# Substitutions in a minibinder against a Chitinophaga ferric siderophore reductase

The starting design was a 90-residue helical minibinder set against the NADPH-dependent ferric siderophore reductase of Chitinophaga, shown here as what may be one domain.

Target: MSYLKEKATAFLMSRIGKPAHVTAAEYITDSLLAITLHMPEFVKWRSCQHLKFETEKSHFRDYTLAQWDEANKQGILLIDVGHKGPGSNWARQLQPGRSLLYAGPGGGFHQPTNAPHLVCIGDASAIGQFTSLYHRITSGQQVHTLISHQQALPTQILGMPVQTTPAHIAGIERWLLLQPLPMHDTTCYVAGHIPMVVQIRKLLKRLGAQQIKAQGFWE

Starting binder: GETLLEQALRIYRRARKIIEEMEKEVHYSSSVRLALIERAVEEDYRQGKITEEQRESIKLVFREFALVNPDADAKEMEELAEKMVPLVES

Predicted complex (target, then binder):
Amino acid sequence: MSYLKEKATAFLMSRIGKPAHVTAAEYITDSLLAITLHMPEFVKWRSCQHLKFETEKSHFRDYTLAQWDEANKQGILLIDVGHKGPGSNWARQLQPGRSLLYAGPGGGFHQPTNAPHLVCIGDASAIGQFTSLYHRITSGQQVHTLISHQQALPTQILGMPVQTTPAHIAGIERWLLLQPLPMHDTTCYVAGHIPMVVQIRKLLKRLGAQQIKAQGFWE
Amino acid sequence: GETLLEQALRIYRRARKIIEEMEKEVHYSSSVRLALIERAVEEDYRQGKITEEQRESIKLVFREFALVNPDADAKEMEELAEKMVPLVES
Repeated sequence: MSYLKEKATAFLMSRIGKPAHVTAAEYITDSLLAITLHMPEFVKWRSCQHLKFETEKSHFRDYTLAQWDEANKQGILLIDVGHKGPGSNWARQLQPGRSLLYAGPGGGFHQPTNAPHLVCIGDASAIGQFTSLYHRITSGQQVHTLISHQQALPTQILGMPVQTTPAHIAGIERWLLLQPLPMHDTTCYVAGHIPMVVQIRKLLKRLGAQQIKAQGFWE
Repeated sequence: GETLLEQALRIYRRARKIIEEMEKEVHYSSSVRLALIERAVEEDYRQGKITEEQRESIKLVFREFALVNPDADAKEMEELAEKMVPLVES
């Protein structure tokens, strides 16, 4: 009974999953991996959508589809592999020619508002989400992105301008005070490690932010 | 004693209370919600309230649901548990 139940559930991804084919794997930094996927069945991309992949038997992780090219049915995952664990090990083994299955999409609750300024603050786990927001803005909107990260990141990631601080809350506060953004014309997006997201949300409220969209990715 | 379904729903409702309190100000990804549910399952196992086989069956129910409907609300989670637990028990 137990063996048969495990076999039936272990094939769930093979029954409901859709194909993704790795066409490129490129490190943006020593710990930020960009995986390009060809996904012929994926449709109706929205910012902040995530896909589920089986990174070890019967365990799944969400990765944000950071960019989508509908004409070529290609998208990009941005994966932080600077942590030890099954997800990082799985991601490091991805190579062009590898075939995968994904489930979803899920998420997509946070979209760009019509505000002229979008402020995105988080850690490396949030880079893909903020990139997806950036690729959905309209003309006349600006995105201001700050990532708390020990290593300096490139000043652009997939075209999105990025600033980095190795100091978490203190660095974020200094950065916000230097951004003379009118808070009534700004939507703030905060994502990443849950305790840090809670702290940043409180900071933004103290600074007068009126539209805060906060999402916790990990504990 | 409790059926597997009763165990799954009791564990989920405990996790749901924690999730709802945590989500008052911050929206969590489906993976974080699943991790919180799985921790509630592990706590019952650690306390001897469920067996190892029951622990694994209940975890598989919620993992499968997360694949089928990653954005499910509490009602949808309970409805799916009612459908999936009998399949796992058989």

Nothing was measured in the lab: every structure was computed, and every effect was judged from the modelled interface.

The binder's loop from V26 to S29 lay along a target strand, pairing backbones with A214 and G216. In binder helix 2, S30 and S31 hydrogen-bonded to target K52 and D62, while V32 met target I194 and F217. Helix 3 set L67 among target L12, K52, F60 and A103, and the following loop covered target G106. Salt bridges joined binder E25 to target R201 and binder R39 to target E219.

Each mutant was made from the best design so far, the incumbent, and compared with it. All substitutions were in the binder.

## V32A

V32A was predicted to bind far more tightly and became the incumbent. In helix 2, the valine had touched target I194 and F217, whereas alanine touched only F217. Nearby, binder S29 gained a hydrogen bond to the target G216 backbone and V26 reached target V198, though S30 lost its bond to target D62. The smaller side chain probably let the loop settle against the strand.

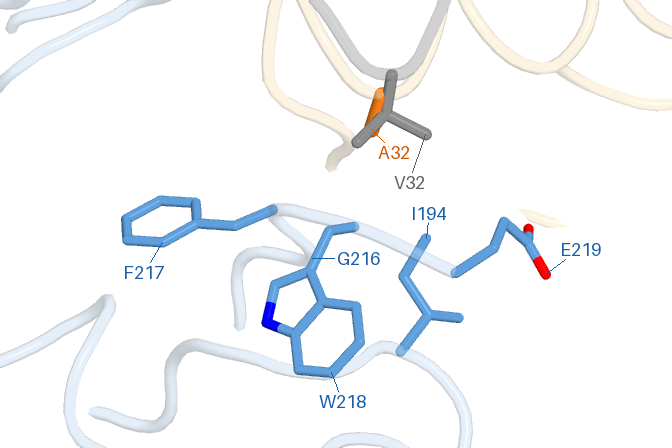
V32A, with the old side chain in gray, the new one in orange, and target residues including I194 and F217 in blue. Throughout, dashed lines are the polar contacts of just the one model drawn; the discussion ignores those that don't recur across predictions.

## A32T+L60Y

With A32T+L60Y, predicted binding was far weaker. A32 had rested on target F217, and L60 in helix 3 on target K5 and T9. The mutant could not be placed reliably, leaving no new contacts to read. Threonine restored a branched side chain and tyrosine added a large ring, so either may have crowded the interface.

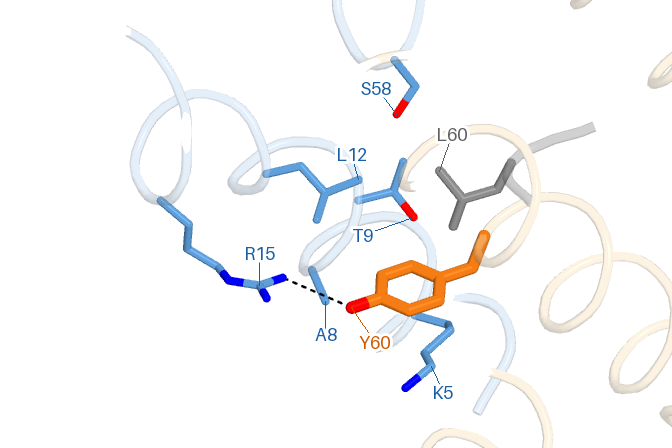
L60Y with target residues including K5, T9 and L12.

## A66S+L67A

The helix 3 pair A66S+L67A was predicted to bind much worse. A66 had only grazed target K52, while L67 had nestled against target L12, K52 and F60. No dependable pose emerged for the mutant. Losing the leucine's nonpolar bulk seemed the likelier cause, although the two substitutions were not separated.

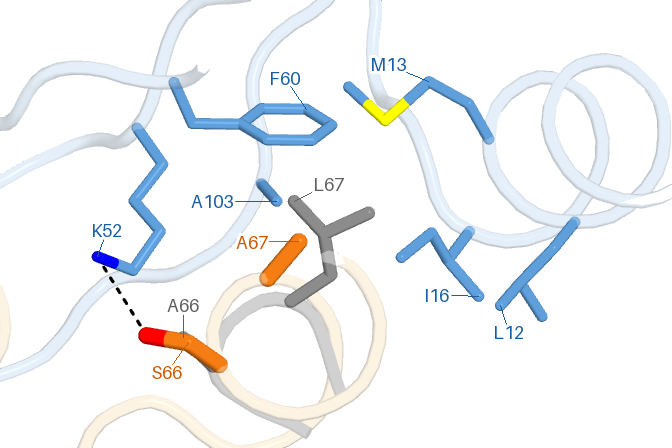
A66S+L67A with target residues including L12, K52 and F60.

## S30E

S30E weakened predicted binding. At the start of helix 2, the serine's hydrogen bond to target K52 became a salt bridge, but the new carboxylate also lay near target D62, and binder S31 lost its backbone bond to that residue. Repulsion or extra length may have outweighed the ion pair.

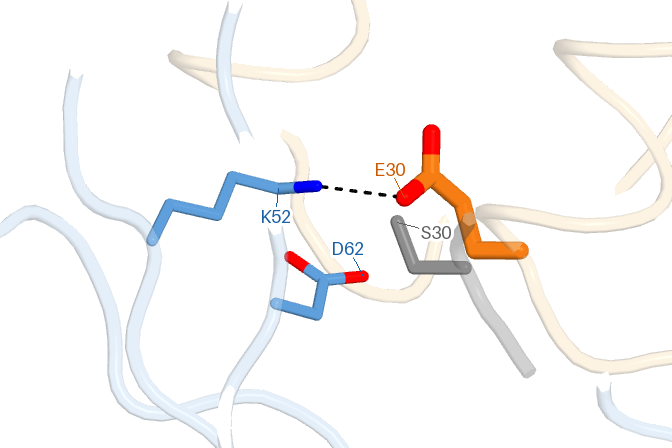
S30E beside target K52 and D62.

## S29G

The S29G mutant was predicted to bind far more weakly. Glycine kept the loop's backbone pairing with target G216, but gave up the serine's side-chain hydrogen bond to that backbone and its contact with target F217. Those losses, perhaps with glycine's greater flexibility, plausibly loosened the loop.

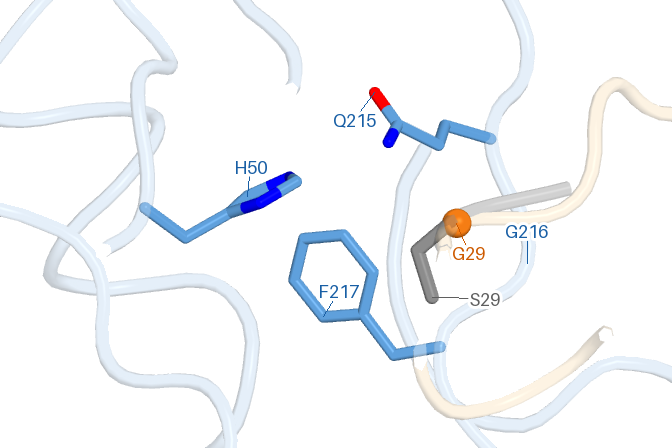
S29G with target H50, Q215, G216 and F217.

## S31D

S31D was predicted to bind better and was carried forward with V32A. The helix 2 serine had contacted target D62. Aspartate stayed hydrogen-bonded there, formed a salt bridge with target K52 and leaned on target R61. Like E30 earlier, it sat near the charge of target D62, but here the added contacts, including a bond to the D62 backbone, apparently covered that cost.

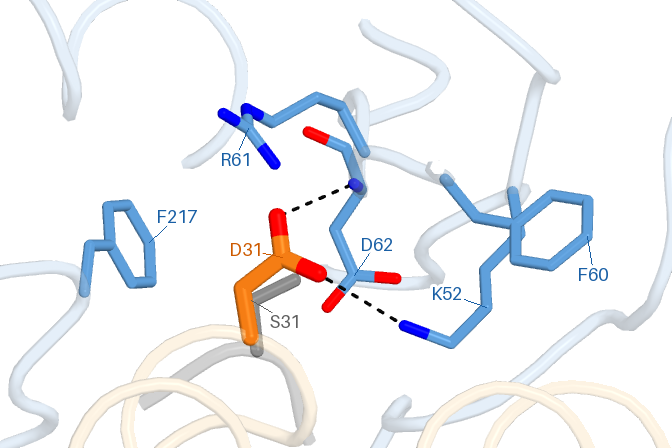
S31D with target residues including K52, R61 and D62.

## V88Q

Predicted binding fell with V88Q. The valine in helix 4 had just brushed target K5, and glutamine made no lasting contact. Elsewhere, binder H27 lost its backbone bond to target A214. The local contacts offered little explanation.

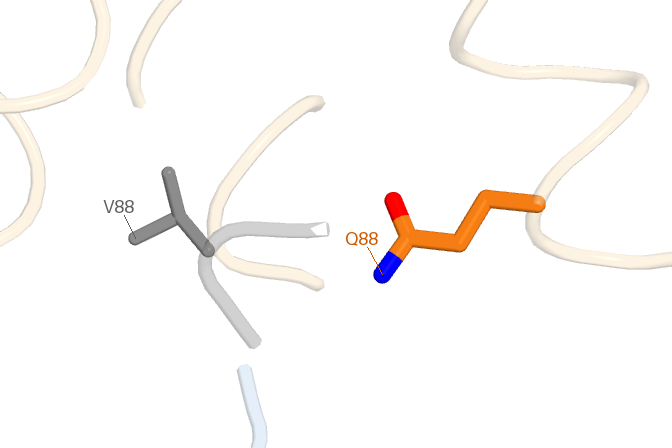
V88Q, with the old binder overlaid on the new pose and no target residue near enough to draw.

## S30I

S30I was predicted to bind far worse than the incumbent. Isoleucine could not keep the serine's hydrogen bond to target K52 and only skimmed K52 and D62, while binder D31 lost its backbone bond to target D62. Together with S30E, this suggested that the charged site suited a small, neutral, polar residue at position 30.

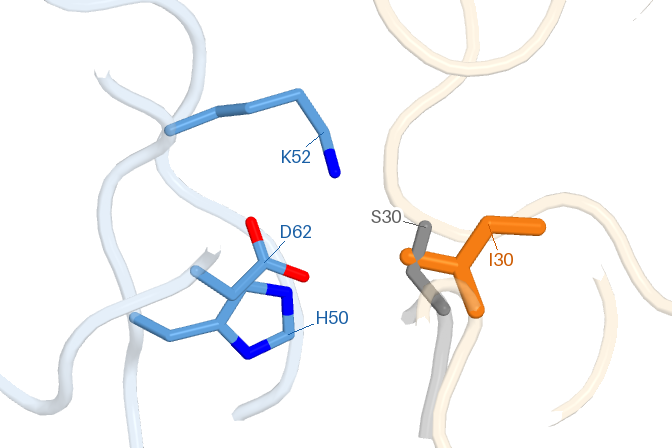
S30I with target H50, K52 and D62.

## Y28F

The loop substitution Y28F gave weaker predicted binding. Both rings lay against target I194, and the tyrosine hydroxyl had shown no hydrogen bond to the target. Binder H27 and S29 even gained contacts with target Q215 and F217, respectively, so the contacts did not explain the decline.

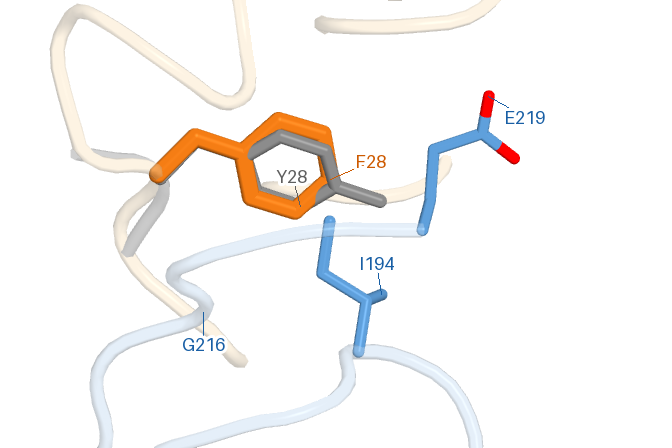
Y28F with target I194, G216 and E219.

## P70A

P70A was predicted to bind much more weakly. In the loop after helix 3, proline had rested on target G106, whereas alanine found no stable partner. Glycine leaves its backbone exposed, and the proline ring probably both covered that surface and held the binder loop in shape.

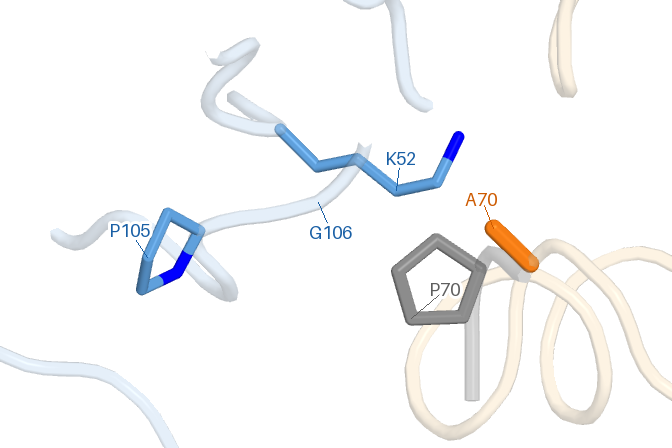
P70A with target K52, P105 and G106.

## A66Q

For A66Q, the prediction was worse binding. Glutamine, like alanine, scarcely reached target K52. Meanwhile binder H27 lost contact with target F109 and its backbone bond to A214, and binder D31 lost its backbone bond to target D62. The longer side chain may have shifted how the binder sat.

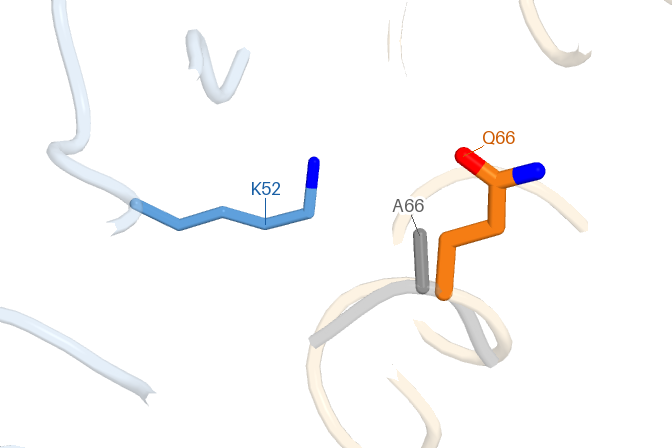
A66Q beside target K52.

## L60Q

L60Q was predicted to bind more weakly. Leucine had lain against target K5 and T9, and glutamine replaced that packing with a hydrogen bond to T9. Because water competes for such bonds, this was probably a poor trade for nonpolar contact.

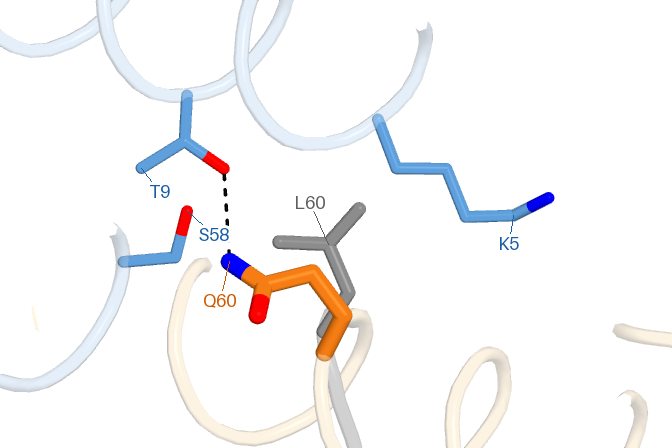
L60Q with target K5, T9 and S58.

## L60M+R63K

Together, L60M+R63K lowered predicted affinity. Methionine only lightly touched target K5, T9 and S58. Further along helix 3, arginine had hydrogen-bonded to target H59 and lain against H59 and F60, whereas lysine bonded to the target S58 backbone instead. Both substitutions gave up packing, and neither could be blamed alone.

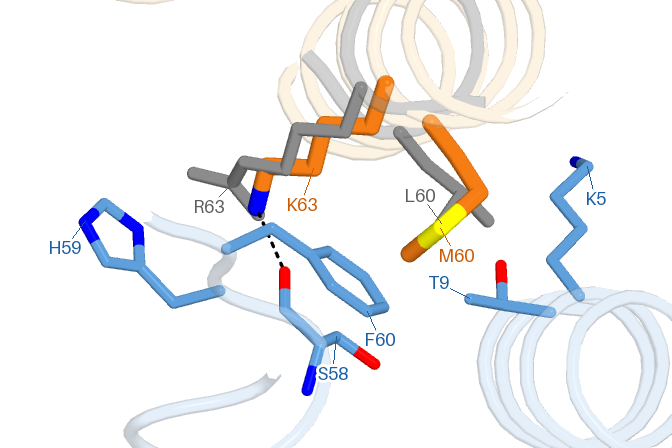
L60M+R63K with target K5, T9, S58, H59 and F60.

## H27D

The H27D mutant was predicted to bind worse. The loop kept its backbone bonds to target A214 and G216, and aspartate added a hydrogen bond to target H110 and contact with Q215. However, the histidine's contact with target F109 disappeared, suggesting that ring packing was worth more there.

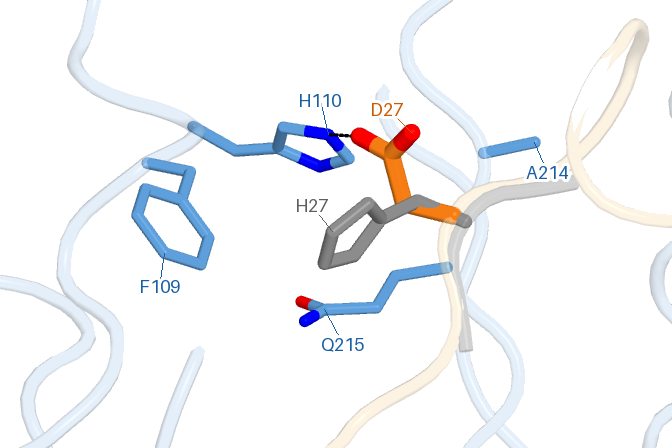
H27D with target F109, H110, A214 and Q215.

## Y28L+F65A

Y28L+F65A was predicted to bind more tightly and became the incumbent. Leucine kept the loop's contact with target I194, while position 65 in helix 3 had no persistent target contact before or after. Binder M22, P70 and L87 gained contacts with target I194, K52 and A8, respectively, and L67 lost one with target I16. These scattered changes suggested a small resettling, which could not be credited to either substitution alone.

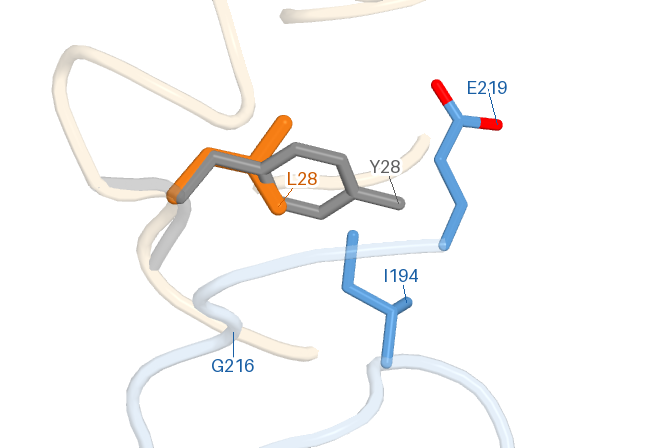
Y28L with target I194, G216 and E219.

## The resulting design

The best design overall carried Y28L+S31D+V32A+F65A. It was predicted to bind far more tightly than the start, with a confidently modelled interface.

Final binder: GETLLEQALRIYRRARKIIEEMEKEVHLSSDARLALIERAVEEDYRQGKITEEQRESIKLVFREAALVNPDADAKEMEELAEKMVPLVES

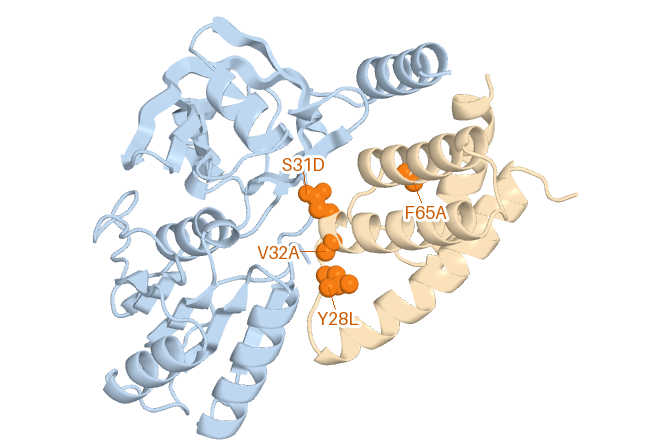
The final complex, with the target in pale blue, the binder in pale orange and the side chains that differ from the start as orange spheres.

## What this target wants from a binder

The predictions favored a binder loop paired with the target backbone at A214 and G216, with the H27 ring on target F109, the S29 hydroxyl bonded to the target backbone, and nonpolar contact from position 28 to target I194. In helix 2, they favored a small polar serine at 30 and an aspartate at 31 facing target K52 and D62, then a small alanine at 32 against target F217.

Further along the binder, they favored leucine at 60 near target K5 and proline at 70 over target G106. Leucine at 67 in the target's L12 and F60 patch, arginine at 63 on target H59, and leucine at 28 with alanine at 65 were also preferred, though only paired substitutions tested them.

The predictions disfavored larger side chains at 30, 32 and 66, glycine at 29, alanine at 70, phenylalanine at 28 and glutamine at 88. They also argued against trading packing for a new hydrogen bond, as at 27 and 60.